# Designing a minibinder for a T9SS type A sorting domain

The binder covered a surface made of several target strands and their neighboring loops, where exposed backbone and nonpolar patches lay among positively charged side chains. The target was a T9SS type A sorting domain-containing protein from Prevotellaceae. All structures and outcomes here were computed, and none was measured.

Target sequence: MTTIASDNFSRYQVSPNPTRDGYVNVRVELTELDALVLRLYAPNGALLQTEQHDADNYHATRLYLPVAGTYVLEMLSRGTKRSVKLIRR

Starting minibinder, 88 residues: LSEILERLRREVERLAASVRRRYRERKGEPLSVVLEFGDIDKEGRLNVMVLIGEDPFEVEADVAQNTEEEVKEELREGFETILEYLLQ

Predicted complex (target, then binder):
């Protein structure tokens, strides 16, 4: 019962990934005008950062990954969740 | 312009094939690698979406400020980092 949730993220881009300098640009297009929550988890699983973005069709922000490793970025909007693995060298 | 992009796309396909082959050699399993090529953006960068199973990556190289060989090396480094992650 999660198929409705799969439609809210029209398109998203997270680049560069892998990143060498630790900076990653996040661009998200939503099918509906909606808020976006970003949660960034460190390689050890700790929540490093949460960003709340006001309702919009398009969200853009930049994240910093302080140490080398594999992170998880959760993107949440209107009951839809997407997870992306981020690699810093 | 167009010829350079074609050569870079061929290089990316070769890198993806190499990642698939080396993953199979080390893990004994096939690896799904799907490529989506972007255009060169306003800042002169080429972005290639690399989908590994369900995990998307975005390999980036600066075409405007580097020689073709340096661009190929940037692309290669991106794919090598992804492979290192997969083999952990």
């Amino acid at each position: 019962m999660t198929t409705i949730a799969s439609d809210n993220f029209s398109r998203y881009q997270v680049s560069p990934n892998p990143t060498r300098d630790g900076y990653v640009n996040v661009r998200v297009e939503l099918t509906e005008l909606d808020a976006l929550v970003l949660r960034l988890y460190a390689p050890n699983g700790a929540l490093l950062q949460t960003e709340q973005h006001d309702a919009d069709n398009y969200h853009a922000t930049r994240l910093y990954l302080p140490v080398a490793g594999t992170y998880v970025l959760e993107m949440l909007s209107r009951g839809t969740k997407r997870s992306v693995k981020l690699i810093r060298r | 312009l167009s010829e350079i992009l074609e050569r870079l796309r061929r290089e990316v396909e070769r890198l993806a094939a190499s990642v698939r082959r080396r993953y199979r050699e080390r893990k004994g399993e096939p690896l799904s690698v799907v490529l989506e090529f972007g255009d060169i953006d306003k800042e002169g960068r080429l972005n290639v979406m690399v989908l590994i199973g369900e995990d998307p990556f975005e390999v980036e190289a600066d075409v405007a400020q580097n020689t073709e060989e340096e661009v190929k090396e940037e692309l290669r480094e991106g794919f090598e980092t992804i492979l290192e992650y997969l083999l952990q």

At the start, the binder's third strand ran along target residues Gln13 to Asn17, while its second helix lay against target Pro18, Ile87 and Arg89. Each round made replacements in the working design, the best binder so far, and was judged against it. Below, replaced residues belong to the binder and their contact partners to the target.

## Round 1: E58D + E60L

On the third strand, Glu58 hydrogen-bonded to Gln13, packed against Gln13 and Ser15, and paired its backbone with Asn17. Glu60 rested on Pro16. The variant was predicted to bind far worse. No reliable pose emerged, so neither the shorter acid nor the nonpolar leucine could be singled out.

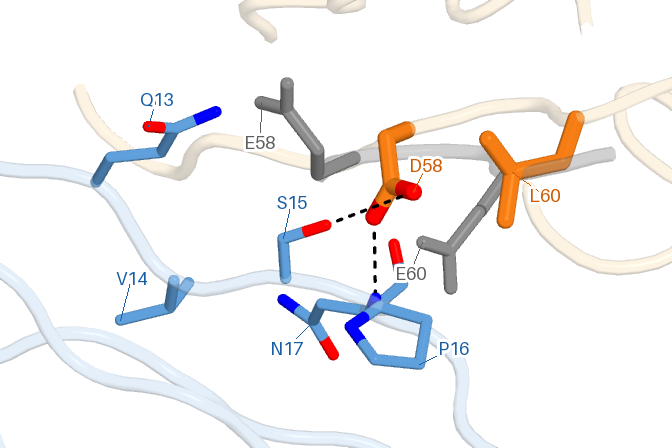
E58D + E60L near target Gln13 to Asn17, with old side chains gray, new ones orange and target residues blue, as in all close-ups. Only one of the repeated predictions is pictured each time, with dashes for its possible hydrogen bonds; the description keeps to bonds found in a majority of the models.

## Round 2: V19I + E58G

Val19, in the first helix, had no steady contact, while Glu58 lay against Gln13, Ser15 and Asn17. This pair was predicted to stabilize the complex and became the working design.

Ile19 remained off the interface, and Gly58 kept only the backbone bond to Asn17. The pose shifted: binder Glu36 and Asp41 gained salt bridges to target Arg11 and Arg27, respectively, and binder Phe57 reached target Pro18. Binder Glu77 lost its bridge to target Arg20, and some packing on target Lys85 and Thr70 disappeared. Removing a side chain may have let the strands settle together, although Ile19 could also have contributed.

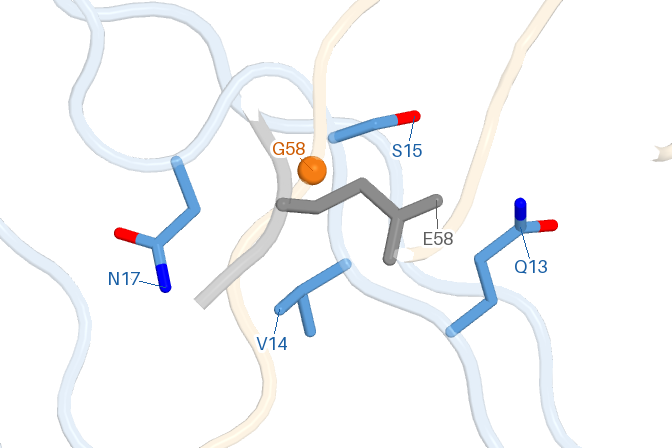
E58G beside target Gln13, Val14, Ser15 and Asn17.

## Round 3: S18D + M49K

Ser18 of the first helix made no lasting contact, and Met49 of the second strand only grazed Tyr12 and Gln13. Predicted binding was essentially unchanged, so the working design stayed. Asp18 found no partner, while Lys49 hydrogen-bonded to the Tyr12 backbone. Binder Asn47 and Glu60 also engaged target Arg27, yet the added polar contacts brought no net benefit.

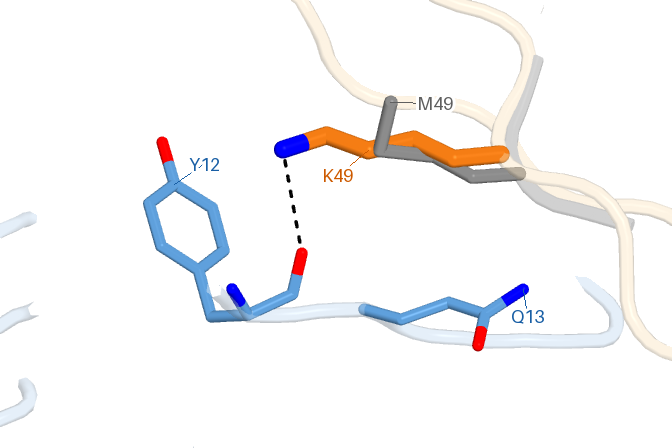
M49K with target Tyr12 and Gln13.

## Round 4: E36Y + Q88H

Glu36, on the first strand, packed against Arg11 and formed a salt bridge with it, and the terminal Gln88 hydrogen-bonded to Arg89. The result was a poorer predicted binder. Tyr36 merely brushed Gln13, and His88 scarcely reached Arg89. Giving up polar contacts to these arginines probably outweighed new ones from binder Asn47 and Glu60 to target Arg27.

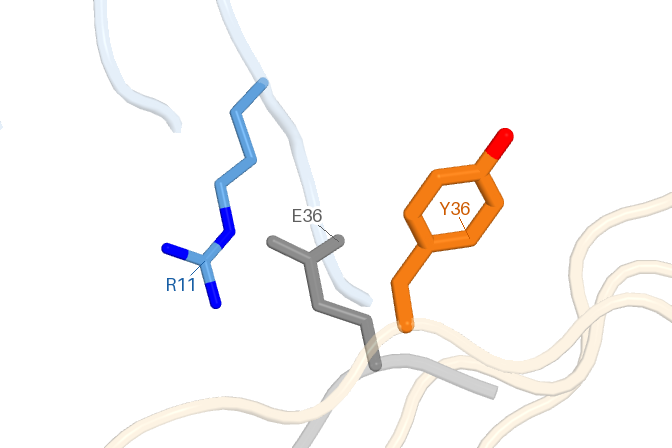
E36Y with target Arg11.

## Round 5: N47E + F57Y

Asn47, on the second strand, lightly touched Gln13, Ser15 and Arg27, while Phe57, on the third, packed against Asn17, Pro18 and Ile87. The replacements were computed to be unfavorable. Glu47 formed a salt bridge with Arg27, Tyr57 kept the old partners, and binder Tyr85 reached target Pro18. These contacts did not explain the loss, though burying a charge or hydroxyl can cost more than it returns.

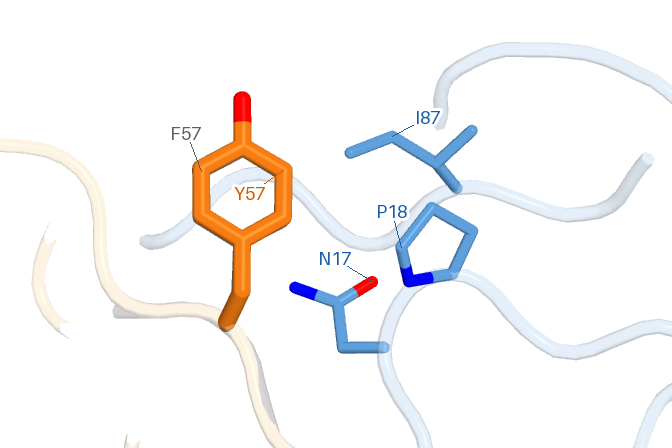
F57Y among target Asn17, Pro18 and Ile87.

## Round 6: P56D + A64S

Pro56, on the third strand, packed against Tyr12 and Val84, with a backbone hydrogen bond to Asn17. Ala64 sat in a loop without steady contacts. The variant was predicted to bind more tightly and was carried forward as the working design.

Asp56 added a hydrogen bond to Tyr12 and retained Asn17 and Val84, while Ser64 stayed uninvolved. Binder Met49 now packed on target Gln13 and Val14. These gains apparently outweighed the lost bridge from binder Glu36 to target Arg11 and the approach of binder Arg45 to the like-charged target Arg27. Asp56 was the likelier contributor, but was not tested alone.

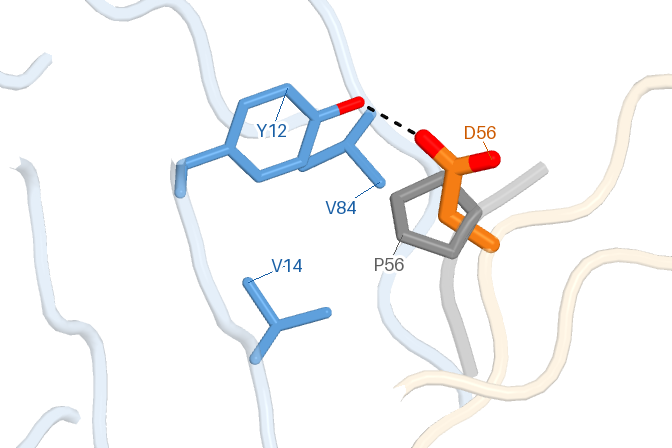
P56D with target Tyr12, Val14 and Val84.

## Round 7: M49H + D56V

Met49 lay on Gln13 and Val14, and Asp56 contacted Tyr12, Asn17 and Val84. Replacing both was predicted to destabilize the complex severely. His49 packed on Tyr12 and Gln13 and bonded to the Val14 backbone. Val56 kept Asn17 and Val84, but its nonpolar side chain could not hydrogen-bond to Tyr12, a plausible part of the penalty.

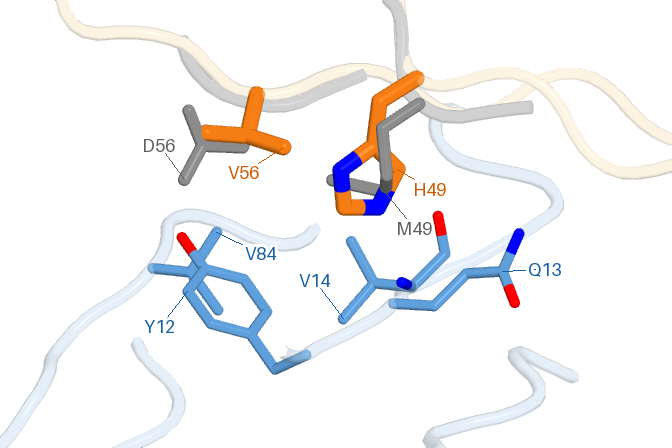
M49H + D56V with target Tyr12, Gln13, Val14 and Val84.

## Round 8: R45T + M49L

On the second strand, Arg45 sat near the positive Arg27, and Met49 covered Gln13 and Val14. Binding was predicted to be weaker. Thr45 removed the charge conflict but made no stable contact, and Leu49 only skimmed Tyr12 and Gln13. Branched leucine perhaps lacked methionine's flexible reach.

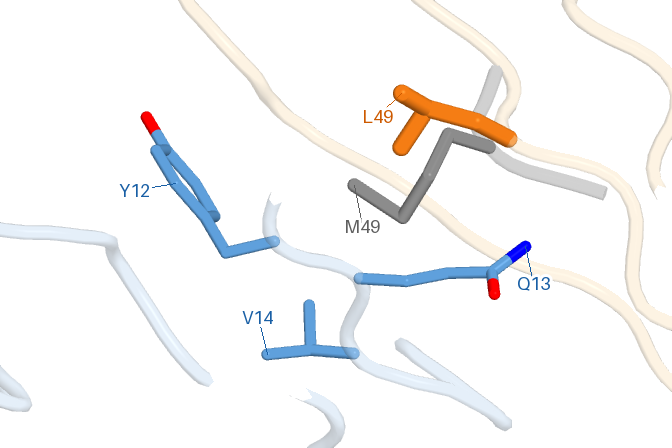
M49L with target Tyr12, Gln13 and Val14.

## Round 9: T81W + Y85I

In the second helix, Thr81 packed on Pro18 and Arg89 and hydrogen-bonded to Arg20, while Tyr85 leaned on Ile87. This was a much poorer predicted binder. It adopted a different pose, with Trp81 against Arg11, Tyr12 and Gln13, and Ile85 against Gln13. Bulky tryptophan, the missing tyrosine ring, or both may have dislodged the helix.

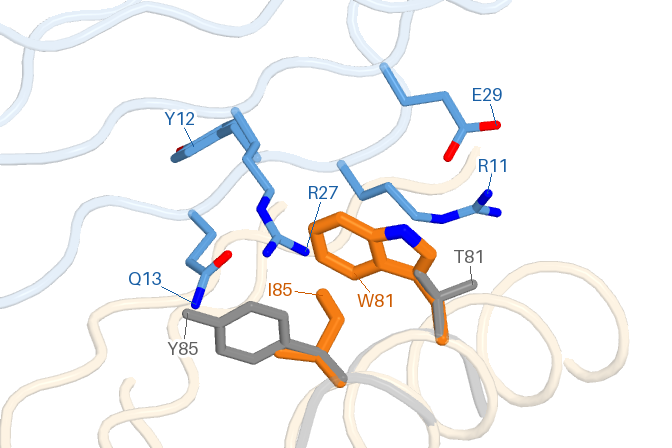
T81W + Y85I, with the old binder laid onto the new pose, near target Arg11, Tyr12, Gln13, Arg27 and Glu29.

## Round 10: M49E + D56R

Met49 supplied packing on Gln13 and Val14, and Asp56 met Tyr12, Asn17 and Val84. The new pair was predicted to bind worse. Glu49 bridged to Arg11 and bonded to Gln13, while Arg56 packed on Tyr12, bonded to its backbone and retained Asn17. Packing on both target valines vanished, and the polar gains apparently could not compensate.

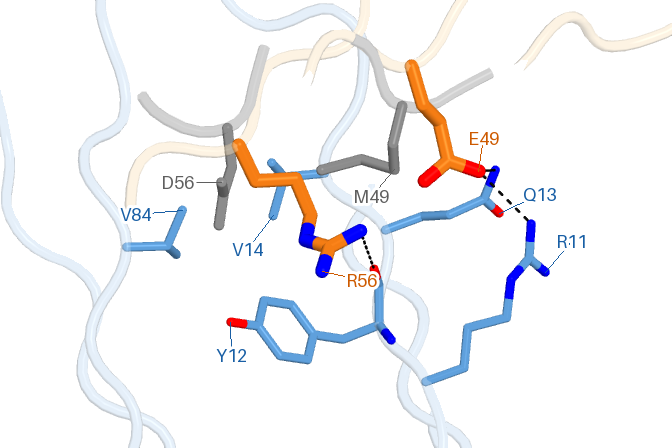
M49E + D56R with target Arg11 to Val14 and Val84.

## Round 11: N47E + E84D

By now Asn47 hydrogen-bonded to Ser15 and Arg27, and Glu84 of the second helix formed salt bridges with Arg20 and Arg89. The computed effect was strongly unfavorable. Glu47 kept both partners, but the shorter Asp84 held only Arg89, and binder Met49 slipped off target Val14. Lost reach at position 84 was one likely cause, although Glu47 had also accompanied a predicted loss in round 5.

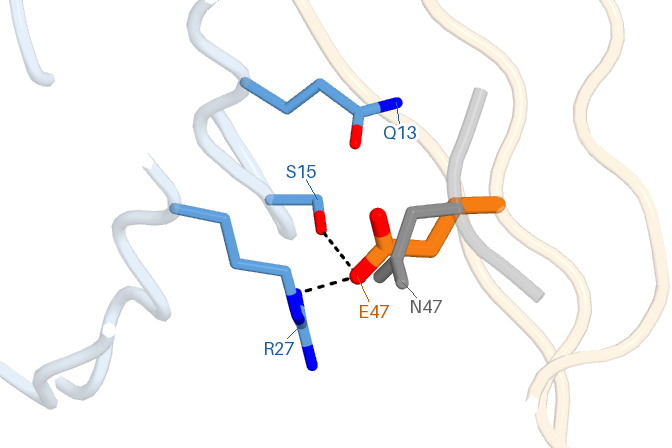
N47E with target Gln13, Ser15 and Arg27.

## Round 12: V59G + Y85L

Val59, on the third strand, hardly touched Ser15, whereas Tyr85 packed on Ile87. The variant was predicted to bind much more weakly, and it had no dependable pose. Glycine may have loosened the strand, or leucine may have substituted poorly for the aromatic ring.

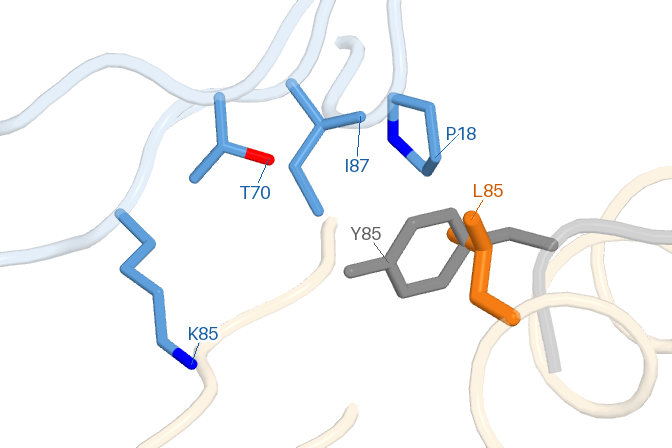
Y85L near target Pro18, Thr70, Lys85 and Ile87.

## Round 13: D41K + G58M

The loop residue Asp41 formed a salt bridge with Arg27, and Gly58 paired its backbone with Asn17. Together the replacements were predicted to destabilize the complex greatly. The binder could not be placed with confidence. Lysine would be expected to repel Arg27, and methionine restored bulk where glycine may have allowed close approach.

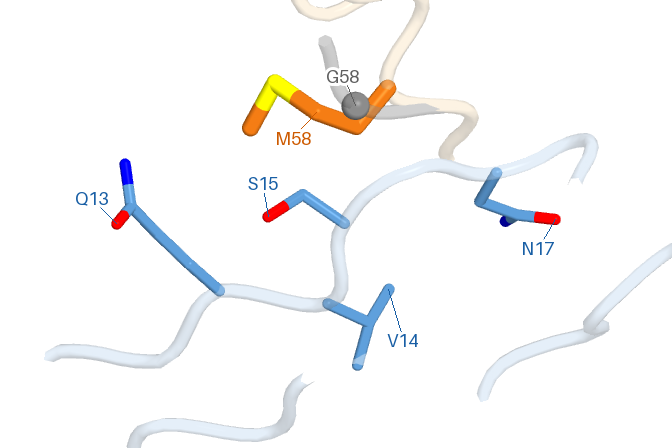
G58M near target Gln13, Val14, Ser15 and Asn17.

## Round 14: F57I + E84D

Phe57 sat among Asn17, Pro18 and Ile87, and Glu84 spanned Arg20 and Arg89. Far worse binding was predicted. Ile57 no longer reached Ile87, and Asp84 this time held only Arg20. Both side chains seemed too short to reach all the original partners.

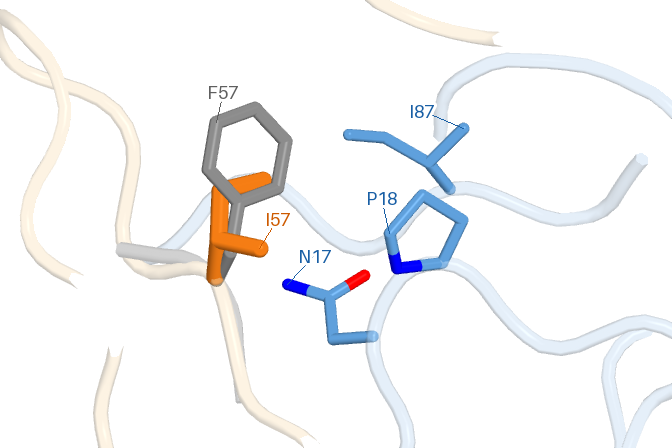
F57I with target Asn17, Pro18 and Ile87.

## Round 15: F37Y + M49V

Phe37, on the first strand, just brushed Arg11, and Met49 packed against Gln13 and Val14. The pair was computed to be unfavorable. Tyr37 had no persistent contact and Val49 only grazed Gln13, again suggesting that a shorter, branched residue could not do methionine's packing.

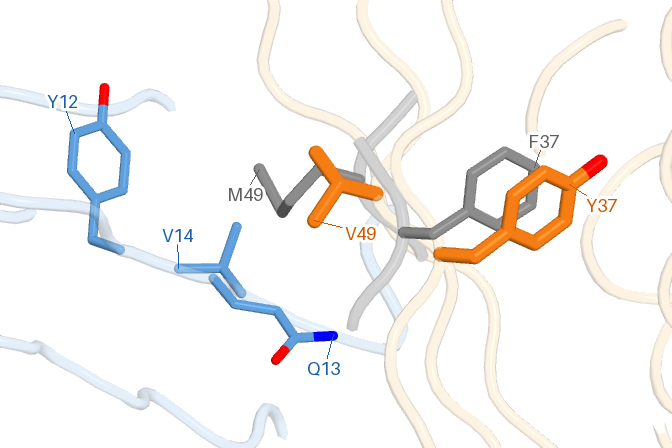
F37Y + M49V with target Tyr12, Gln13 and Val14.

## Round 16: N47F + Y85G

Asn47 hydrogen-bonded to Ser15 and Arg27, and Tyr85 covered Ile87. A far poorer predicted binder resulted, with no trustworthy pose. Phenylalanine cannot make asparagine's side-chain hydrogen bonds, and glycine removes packing and tends to weaken helices, so either could have been responsible.

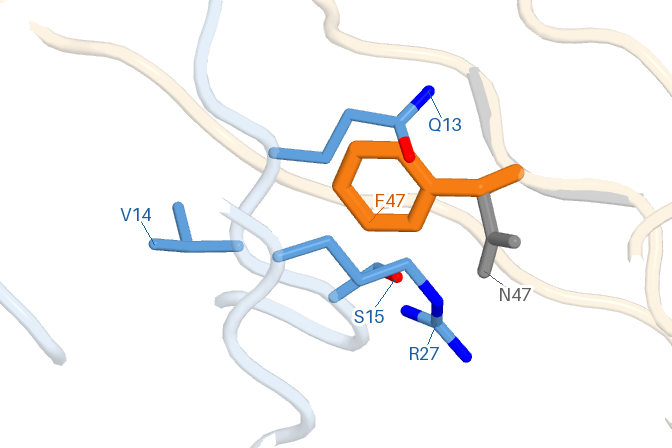
N47F, with the variant laid onto the earlier pose, near target Gln13, Val14, Ser15 and Arg27.

## Round 17: E60H + E84Y

Glu60 hydrogen-bonded to Ser15 and Asn25, packed on Ser15 and Pro16, and formed a salt bridge with Arg27. Glu84 paired with Arg20 and Arg89. The variant was predicted to bind far more weakly. Its placement was uncertain, plausibly because both acids had helped anchor the binder to the target's arginines.

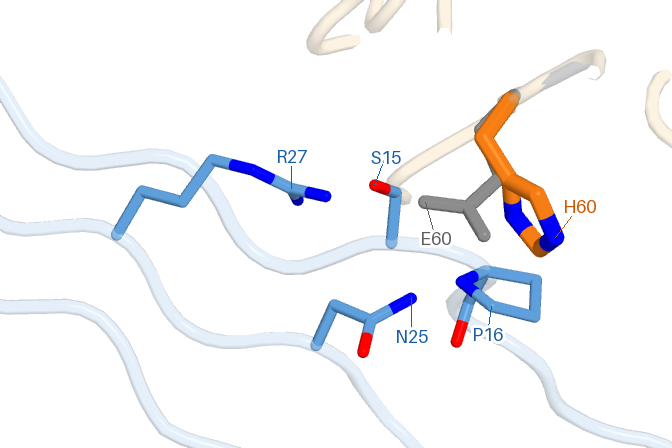
E60H, with the variant laid onto the earlier pose, near target Ser15, Pro16, Asn25 and Arg27.

## Round 18: I82V + E84M

Ile82, in the second helix, made slight contact with Asn17 and Pro18, near the Glu84 bridges to Arg20 and Arg89. These replacements were computed to be highly unfavorable. Val82 kept the same light contacts, but neutral Met84 only grazed Arg89, which pointed to the lost charge as the likelier cause.

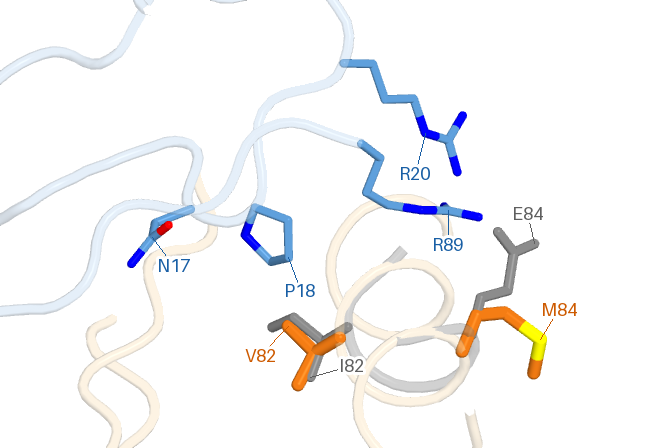
I82V + E84M with target Asn17, Pro18, Arg20 and Arg89.

## Round 19: D55F + E84Y

Asp55, on the third strand, formed a salt bridge with Lys85, as Glu84 did with Arg20 and Arg89. The aromatic pair was predicted to bind much worse. Phe55 packed on Lys85 and Ile87, Tyr84 packed on Arg89, and binder Thr81 lost its bond to target Arg20. Ring packing appeared to be a poor exchange for charge pairing.

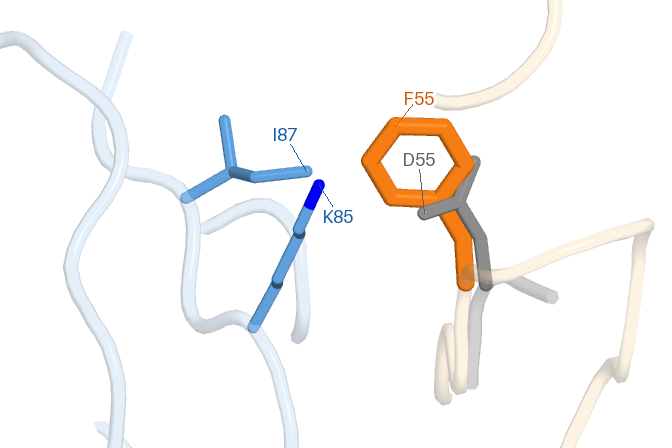
D55F with target Lys85 and Ile87.

## The best design and what the target wants

The round 6 design, carrying V19I + E58G + P56D + A64S, was the best overall. It had a confidently modelled interface and was predicted to bind far better than the starting design.

Final sequence: LSEILERLRREVERLAASIRRRYRERKGEPLSVVLEFGDIDKEGRLNVMVLIGEDDFGVEADVSQNTEEEVKEELREGFETILEYLLQ

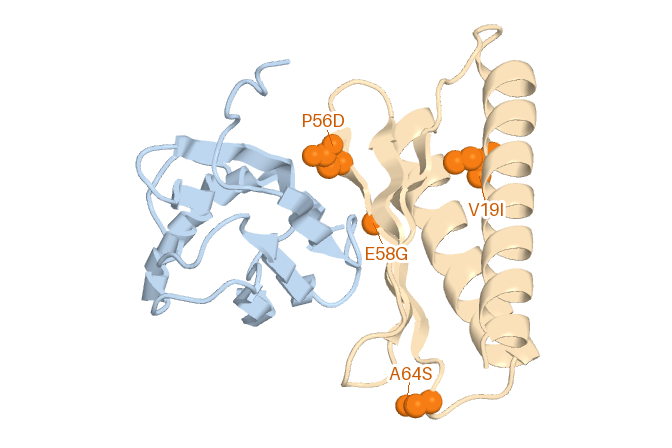
The final complex, with the target pale blue, the binder pale orange and side chains that differ from the start as orange spheres.

Because replacements came in pairs, the preferences at single positions remained inferences. The predictions favored a binder strand paired with target Asn17, carrying aspartate at 56 to bond with target Tyr12, phenylalanine at 57 against target Pro18 and Ile87, and glycine at 58. Around it they favored acids facing the target's positive charges: Asp41 and Glu60 toward Arg27, Asp55 toward Lys85, and Glu84, long enough to reach both Arg20 and Arg89.

The binder's supporting positions suited neutral, polar Asn47, flexible Met49, compact Thr81 and aromatic Tyr85. The predictions argued against removing or shortening the anchoring acids, adding bulk at 58 or 81, putting shorter, branched residues at 49, and dropping the rings at 57 or 85. Nor did they reward every new salt bridge: variants with glutamate at 47 or 49 gained one and were still poorer predicted binders.